A binder at this site on the TonB C-terminal domain-containing protein from Myroides had two kinds of chemistry to satisfy. The target presented a greasy helix rich in leucine and valine, along with strands and loops where charged side chains lay among nonpolar ones. The starting design was a 63-residue minibinder with two helices. All structures and shifts in binding described here were computed, not measured.

Target sequence: MKKKILLVSTVLALLTTADITAQVKKDNTPPNRDQTTKSYSKEATPVRSRISIEQLSRNLTKAFKEKFPTNAVDYDRSVIFDFMIEPDGTASYIEVVRSDFDKVMEVHLIQLIDKVTMNAWEPASLKGKKIPMQYTVKLYVMKGN

Starting binder, the first parent sequence: MTEEELDKELEDLLEEAVESFEFKMDLVGSGGISERSIEKLAKYYKREFEKIEEKYEELEAAQ

The predicted pose of the binder on its target:
């Protein structure tokens, strides 16, 4: 048992190092890389949305107007979300990459998108097993009612 | 839960983690790995290995 506990602690230390290193780099200069679909194995599938991106934006817009009914939406405002899509289809570690909102509103948008996308994701798979995968999407809080 | 069952959970989680990181590296065709992908995978597997750590502690405390 002590050897297994030591192994787990070592793995946690390596993962903590990888996490910190990735955060320090910040990807403000995007690699020339698509976060979607290209796989060189026929046994791999990407994260997919079960709902069109337009419908996700309409759902987000509805949730925003319900929560903030006095905030006028006089032009389409974009928000880019980054998710971890877990093997069970839930989203975790949700961030705003960029948006047309201030930082206070971005916190609220994360809470809204979590609810709005609760059943929207098909997780990635590899060799028939569902795996965690990062996913980025641009959505809109649309003008109008 | 027995120690043998928990050891198998650990082995399965390790294998999955290696496959997930290798898959993301293989998607990179010509070089760099997305730092967002690495960050998210690291956070996810930290959480899952912390759950395994808790289970070993519970098993030890029950003996």
């Amino acid at each position: 048992m002590k050897k297994k506990i030591l192994l787990v602690s070592t793995v946690l230390a390596l993962l903590t190092t990888a996490d910190i290193t990735a955060q320090v780099k910040k990807d403000n200069t995007p690699p020339n890389r698509d976060q979607t679909t290209k796989s060189y194995s026929k046994e791999a599938t990407p994260v997919r949305s079960r709902i069109s991106i337009e419908q996700l934006s309409r759902n987000l817009t509805k949730a925003f107007k319900e929560k903030f009914p006095t905030n006028a939406v006089d032009y389409d405002r974009s928000v880019i979300f980054d998710f971890m899509i877990e093997p069970d289809g839930t989203a975790s570690y949700i961030e705003v990459v960029r948006s047309d909102f201030d930082k206070v509103m971005e916190v609220h948008l994360i809470q809204l998108i979590d609810k709005v996308t609760m059943n929207a994701w098909e997780p990635a798979s590899l060799k028939g097993k569902k795996i965690p995968m990062q996913y980025t999407v641009k959505l809109y809080v649309m003008k109008g009612n | 839960m027995t120690e043998e069952e928990l050891d198998k959970e650990l082995e399965d989680l390790l294998e999955e983690a290696v496959e997930s990181f290798e898959f993301k590296m293989d998607l990179v065709g010509s070089g760099g790995i997305s730092e967002r992908s690495i960050e998210k995978l690291a956070k996810y597997y930290k959480r899952e290995f912390e759950k395994i750590e808790e289970k070993y502690e519970e098993l030890e405390a029950a003996q």

## Mutant 1

Binder Asp26 was changed to Glu, Gly29 to Ser and Glu35 to Pro. Asp26 had rested on target Tyr40, Gly29 in the connecting loop had grazed target Arg33, and Glu35 had lain against target Lys25. By the model, the mutant was far less likely to bind. Glu26 kept its contact, but Ser29 and Pro35 had no lasting partners. Proline may have disturbed the start of helix 2, where neighbouring contacts also disappeared, though its effect was not isolated.

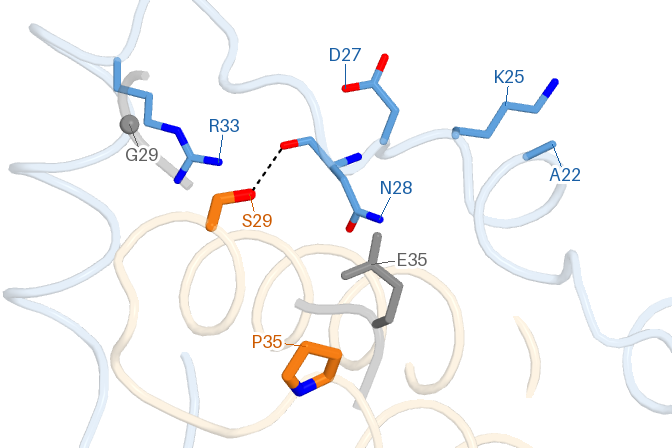
Glu35 to Pro and Gly29 to Ser near target Lys25 and Arg33, with old side chains gray, new ones orange and target residues blue. These views use one predicted model apiece and draw its polar contacts as dashes; the description keeps to bonds found in a majority of the models.

## Mutant 2

Binder helix 2 took three changes: Ser34 to Asn, Glu39 to Ser and Tyr45 to Phe. Ser34 had skimmed target Asp27, Glu39 had touched target Gln23 near the like charges of Asp19 and Glu95, and Tyr45 had bridged target Leu15 and Pro132. The result was far inferior by the score. The binder could not be placed reliably, leaving no contacts to explain why.

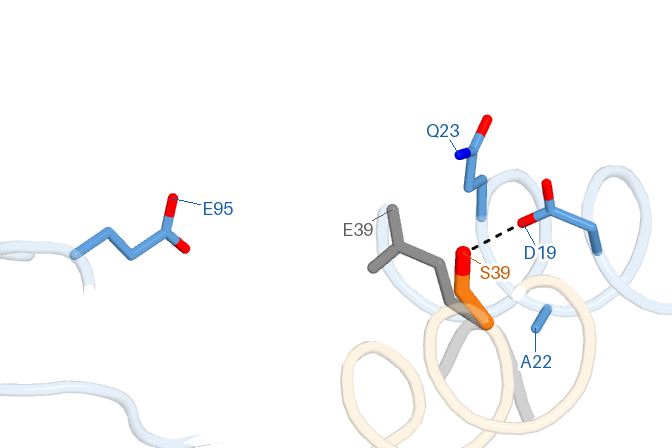
Glu39 to Ser, with target Asp19, Gln23 and Glu95.

## Mutant 3

Binder Ser20, in helix 1 at the fringe of target Ile131 and Pro132, was changed to Val. This mutant was more likely to bind, by the model, and became the parent sequence. Val20 settled against target Ile131, probably because a branched hydrocarbon suited that nonpolar loop residue better than a hydroxyl did.

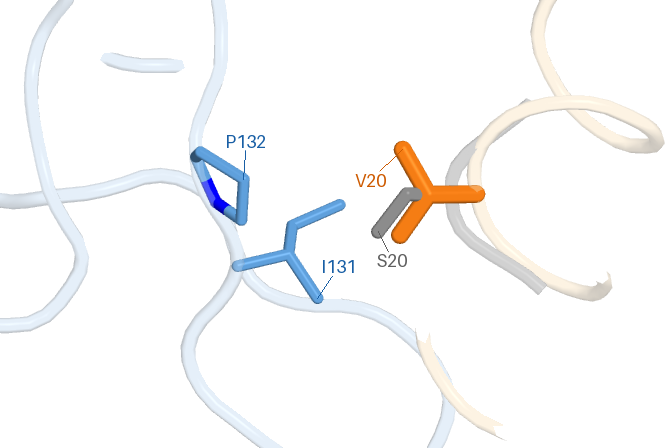
Ser20 to Val beside target Ile131 and Pro132.

## Mutant 4

Binder Lys46 in helix 2 was changed to His. The lysine had lain along target Leu12 and Leu15 and hydrogen-bonded to target Thr16. The score was about level, so the parent sequence stayed. His46 kept both leucine contacts without the hydrogen bond, suggesting that the bond contributed little.

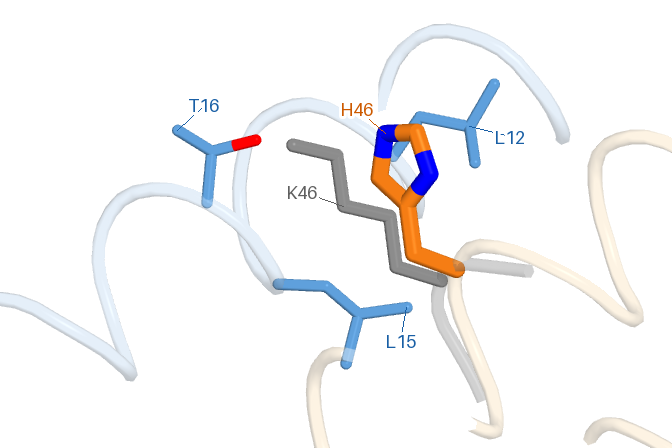
Lys46 to His, with target Leu12, Leu15 and Thr16.

## Mutant 5

The same binder residue, which touched target Leu12, Leu15 and Thr16, was changed again, Lys46 to Arg. By the model, binding was about as likely as before, and the change was not kept. Like histidine, arginine retained only the leucine contacts, which apparently tolerated quite different shapes.

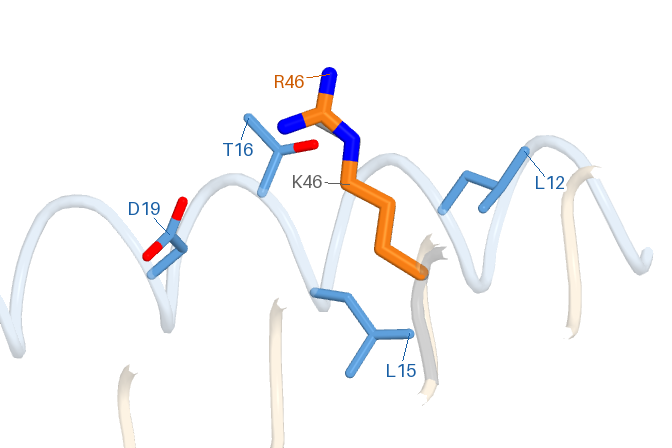
Lys46 to Arg, with target Leu12, Leu15, Thr16 and Asp19.

## Mutant 6

Binder Phe21, whose ring reached from helix 1 to target Leu15, was changed to Lys. The mutant proved inferior by the score. Lys21 still met that leucine, but the binder shifted and its Lys46 lost target Leu15 and Thr16. A charged side chain was probably a poorer neighbour for the greasy helix.

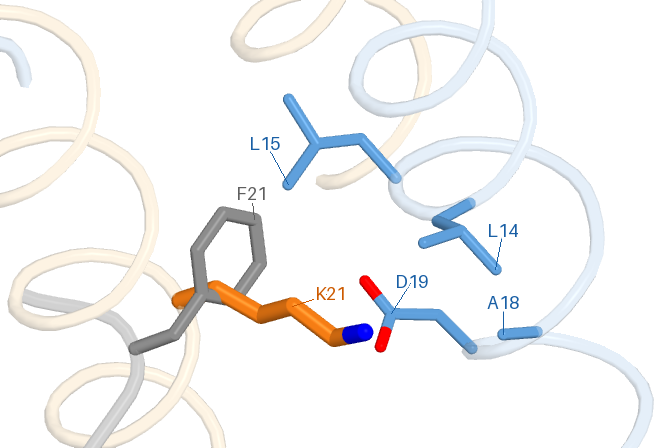
Phe21 to Lys near target Leu14, Leu15 and Ala18.

## Mutant 7

The binder changes were Leu10 to Phe, Asp26 to Asn and Ser30 to Asn. Leu10 in helix 1 had touched target Val8, while the other two had no regular partners in the parent sequence. The mutant was superior by the score, and all three changes were carried forward.

Phe10 covered target Leu7 as well as Val8, Asn30 in the loop met target Arg33 and Asp34, and Asn26 stayed free. Binder Glu11 also gained a salt bridge to target Lys4, and binder Lys24 a hydrogen bond to the backbone of target Asp34. Broader nonpolar cover or the added polar contacts could have helped, but no single change could be credited.

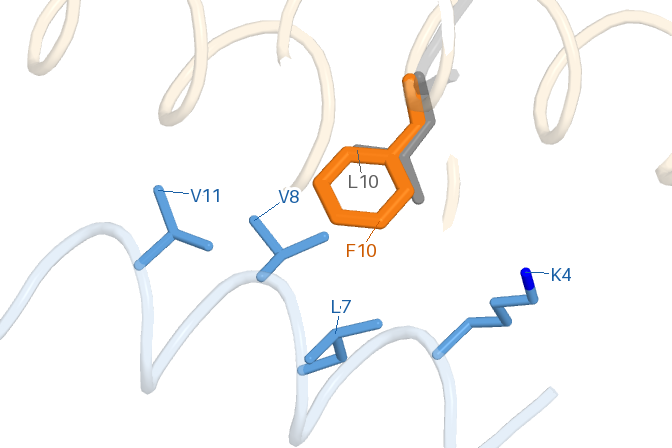
Leu10 to Phe, with target Leu7, Val8 and Val11.

## Mutant 8

Binder Phe49 in helix 2, which spanned target Val11, Leu12 and Leu15, was changed to Val. The model rated this mutant less likely to bind. Val49 only brushed the target helix, and the binder moved, parting its Phe10 from target Leu7. Valine seemed too short to fill the ring's place, despite being nonpolar.

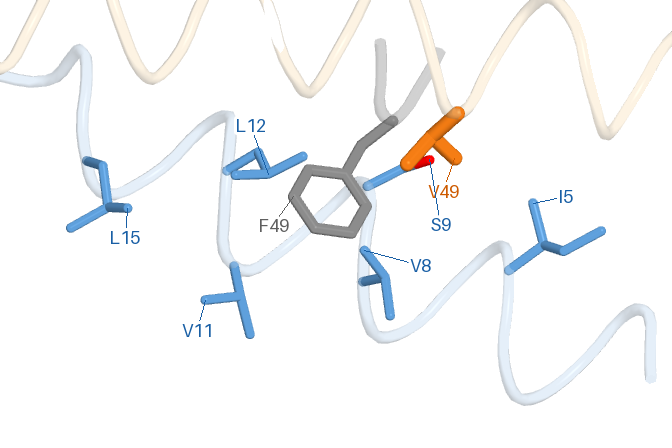
Phe49 to Val facing target Val8, Val11, Leu12 and Leu15.

## Mutant 9

Binder Met25 was changed to Glu, Val28 to Tyr and Lys40 to Leu. The first two had lacked stable contacts. Lys40 in helix 2 had nestled among target Phe83, Met84 and Gln134, with salt bridges to target Asp82 and Glu95 and a hydrogen bond to the backbone of target Tyr93. By the score, the combination was inferior. Glu25 and Tyr28 found no partners, while Leu40 kept much of the packing but none of the polar bonds. Losing the charge was a plausible cause, though it was not tested alone here.

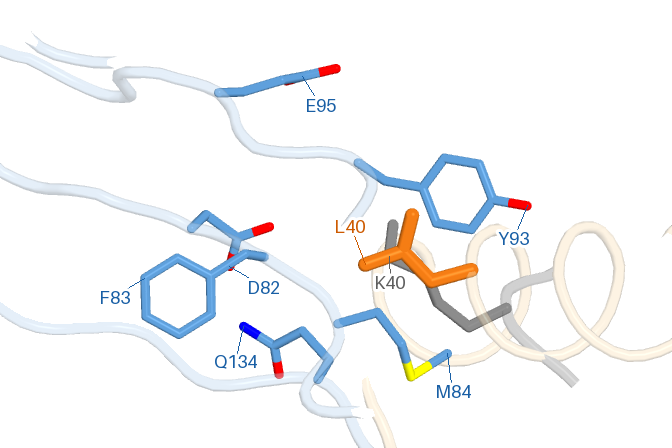
Lys40 to Leu among target Asp82, Met84, Tyr93 and Glu95.

## Mutant 10

Binder Gly32, at the start of helix 2 and just within reach of target Arg33 and Asp34, was changed to Ala. Binding became far less likely, by the model. Ala32 held no lasting contact, binder Lys24 let go of target Asp34, and binder Glu11 lost its salt bridge. Glycine's backbone freedom may have mattered in this sequence, but the local contacts did not explain so large a drop.

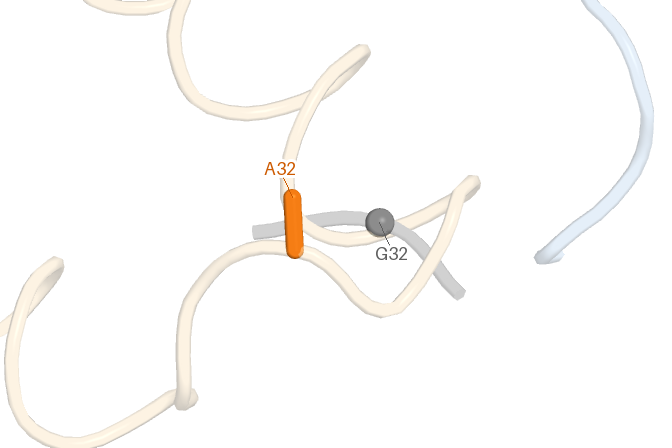
Gly32 to Ala, with the old binder laid onto the new pose and no target residue near enough to draw.

## Mutant 11

This mutant combined binder Phe23 to Val, Ala42 to Phe and Phe49 to Leu. Phe23 had touched target Tyr40, Ala44 and Leu126; Ala42, target Leu15, Ala18 and Asp19; and Phe49, target Val11, Leu12 and Leu15. It was inferior by the score. Val23 kept only target Leu126, Leu49 only target Leu12, and Phe42 reached nothing new. The loss of packing from two rings probably contributed.

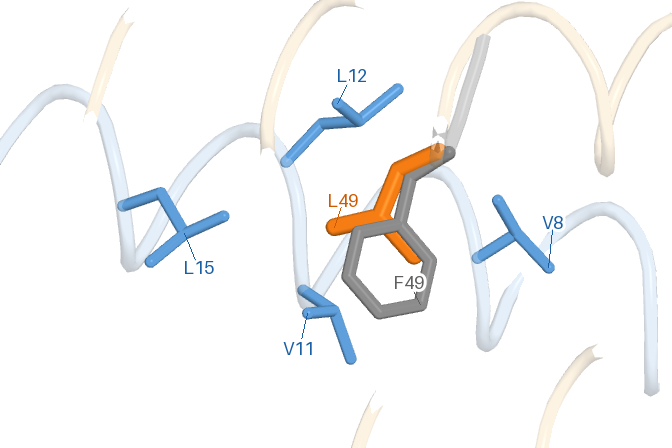
Phe49 to Leu, with target Val11, Leu12 and Leu15.

## Mutant 12

Three binder lysines were replaced: Lys40 to Thr, Lys43 to His and Lys46 to Thr. Lys40 had paired with target Asp82 and Glu95, Lys43 had touched target Asp19 and Tyr93, and Lys46 had met target Thr16 and formed a salt bridge with Asp19. The model made this mutant far less likely to bind. The binder shifted, Thr40 and His43 touched only target Tyr93, and Thr46 disengaged. Stripping positive charge from a face opposite several acids was the likely cost.

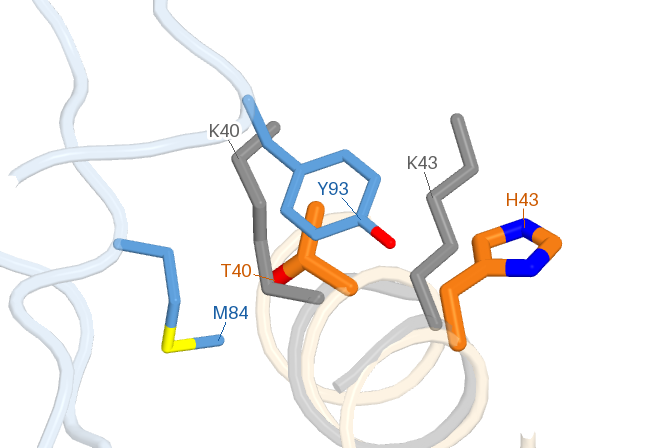
Lys40 to Thr and Lys43 to His near target Met84 and Tyr93, with the old binder laid onto the new pose.

## Mutant 13

Binder Glu16 was changed to Tyr, Glu39 to Gln and Tyr45 to Met. Glu16 had formed a salt bridge with target Lys129, and Glu39 another with target Lys26 despite nearby acids. Tyr45 had contacted target Leu15 and Pro132. The mutant came out far inferior by the score. Tyr16 reached target Ile131, Pro132 and the Lys130 backbone, Gln39 made little contact, and Met45 kept only target Leu15. The lost salt bridges and ring contact may have outweighed any relief of repulsion.

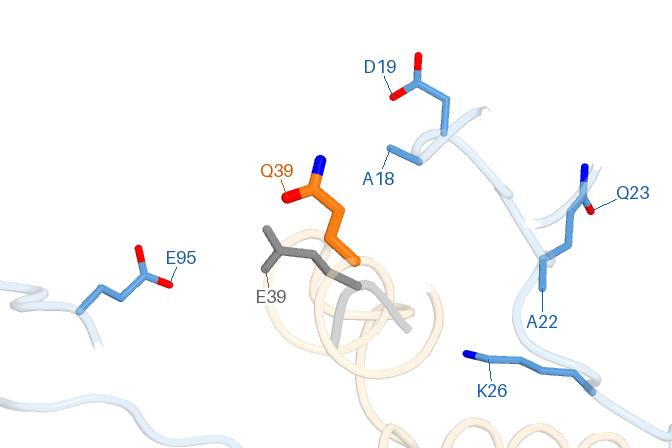
Glu39 to Gln, with target Asp19, Gln23, Lys26 and Glu95.

## Mutant 14

The only change was binder Lys40 to Tyr, at the position bridging target Asp82 and Glu95. By the model, this left the design far less likely to bind. The tyrosine packed extensively and hydrogen-bonded to target Glu95 and the Tyr93 backbone, but both salt bridges were gone. Bulk and hydrogen bonds apparently could not replace a positive charge between two acids.

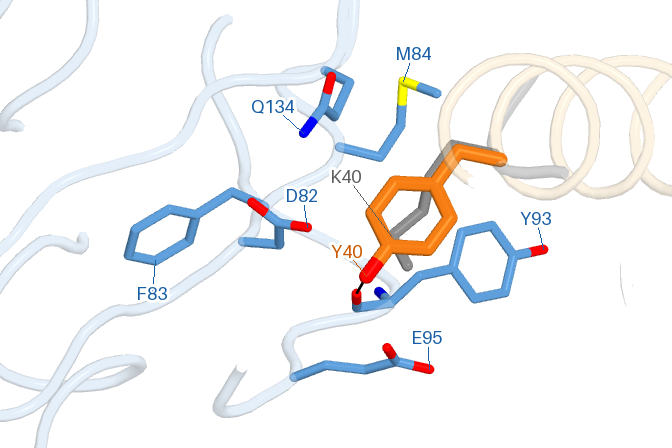
Lys40 to Tyr among target Asp82, Met84, Tyr93 and Glu95.

## Mutant 15

The binder received Glu19 to His, Lys24 to Asn and Gln63 to Arg. Glu19 had paired with target Lys127, Lys24 had paired with target Asp34 and touched Met133, and terminal Gln63 had grazed target Met1. The score marked the mutant as inferior. His19 scarcely reached target Leu126, Asn24 kept only target Met133, and Arg63 leaned on target Met1. Giving up the two charge pairs may explain the decline.

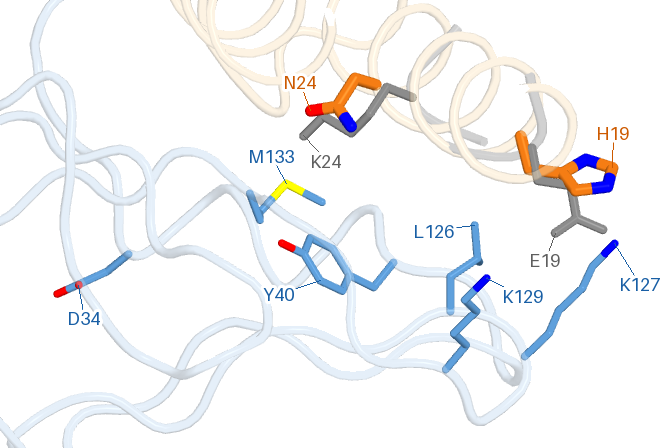
Lys24 to Asn and Glu19 to His, with target Asp34, Leu126, Lys127 and Met133.

## Mutant 16

Binder helix 2 took Gly32 to Ala, Ser37 to Gly and Ala42 to Lys. Gly32 had brushed target Arg33 and Asp34, Ser37 had hydrogen-bonded to target Asp34 and Gln134, and Ala42 had sat against target Leu15, Ala18 and Asp19. The mutant was more likely to bind, by the model, and became the parent sequence.

Ala32 and Gly37 made little or no contact, while Lys42 lay along target Leu15 and Ile20. The binder shifted, bringing its Phe21 onto those same residues and its Leu14 onto target Val11. This added nonpolar packing may have repaid the lost polar bonds. Gly32 to Ala had been far inferior alone, so its companions seem to have offset or altered its effect.

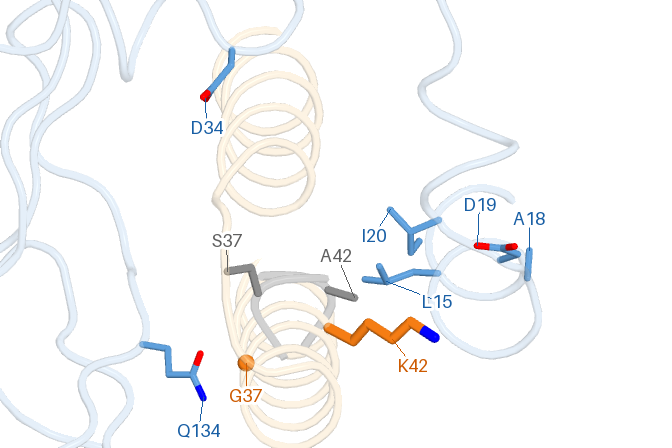
Ala42 to Lys and Ser37 to Gly, with target Leu15, Ile20, Asp34 and Gln134.

## Mutant 17

Binder Asp7 was changed to Arg, Gly37 to Tyr and Lys40 to Val. Asp7 had paired with target Lys4, Gly37 had skimmed target Met84 and Gln134, and Lys40 had still held target Asp82 and Glu95. By the score, the mutant was far inferior. In a shifted pose, Tyr37 hydrogen-bonded to target Gln134 and Thr136, but Arg7 had no partner and Val40 kept only target Met84 and Tyr93. Lost charge pairing was again a likely contributor.

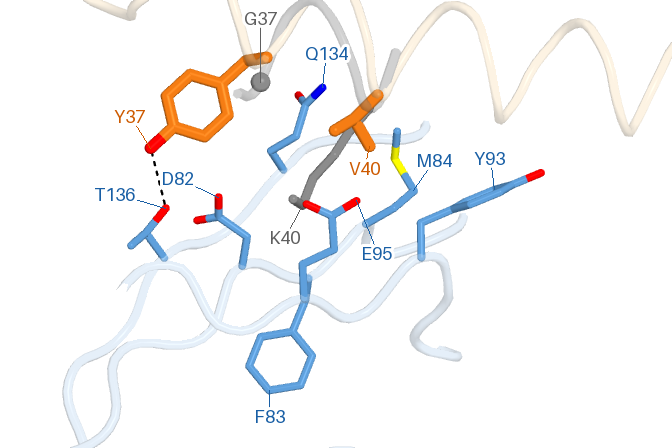
Lys40 to Val and Gly37 to Tyr, with target Asp82, Glu95, Gln134 and Thr136.

## Mutant 18

The binder changes were Glu19 to Lys, Asn26 to Thr and Phe49 to Leu. Glu19 had paired with target Lys127, Asn26 had been free, and Phe49 had covered target Val11 and Leu12. The model judged binding far less likely. No trustworthy pose emerged, so charge repulsion and loss of the ring remained only possible explanations.

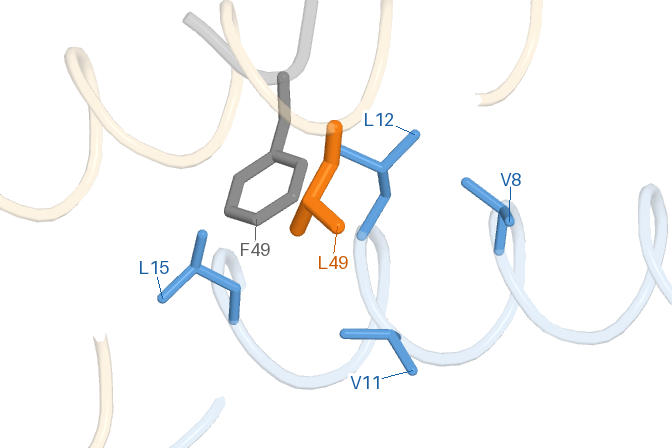
Phe49 to Leu near target Val8, Val11, Leu12 and Leu15.

## The final design

Mutant 16 was the best overall, far superior to the start by the score. It carried Leu10 to Phe, Ser20 to Val, Asp26 to Asn, Ser30 to Asn, Gly32 to Ala, Ser37 to Gly and Ala42 to Lys, and its interface was predicted with confidence.

Final sequence: MTEEELDKEFEDLLEEAVEVFEFKMNLVGNGAISERGIEKLKKYYKREFEKIEEKYEELEAAQ

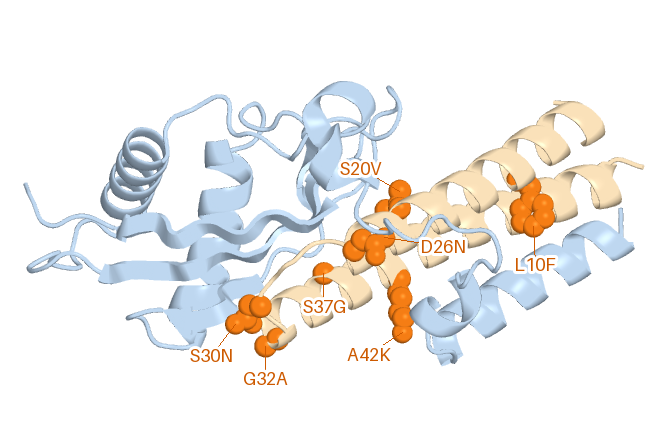
The whole final complex, with the target pale blue, the binder pale orange and side chains that differ from the start as orange spheres.

## What the target wanted

The predictions favored lysine at binder position 40, between target Asp82 and Glu95. Along the target's greasy helix they favored phenylalanine at binder positions 21 and 49, and possibly 10, while target Ile131 was best met by a nonpolar residue at binder position 20. Evidence from combined changes, which was less direct, supported rings at binder positions 23 and 45 and acids at 7, 16 and 19 opposite target lysines. Binder position 46 tolerated histidine or arginine, and binder Ala32, Gly37 and Lys42 were supported only as a set. By the model, the changes to avoid were neutralizing binder position 40, shrinking or charging the rings that faced the greasy helix, and introducing Ala32 alone.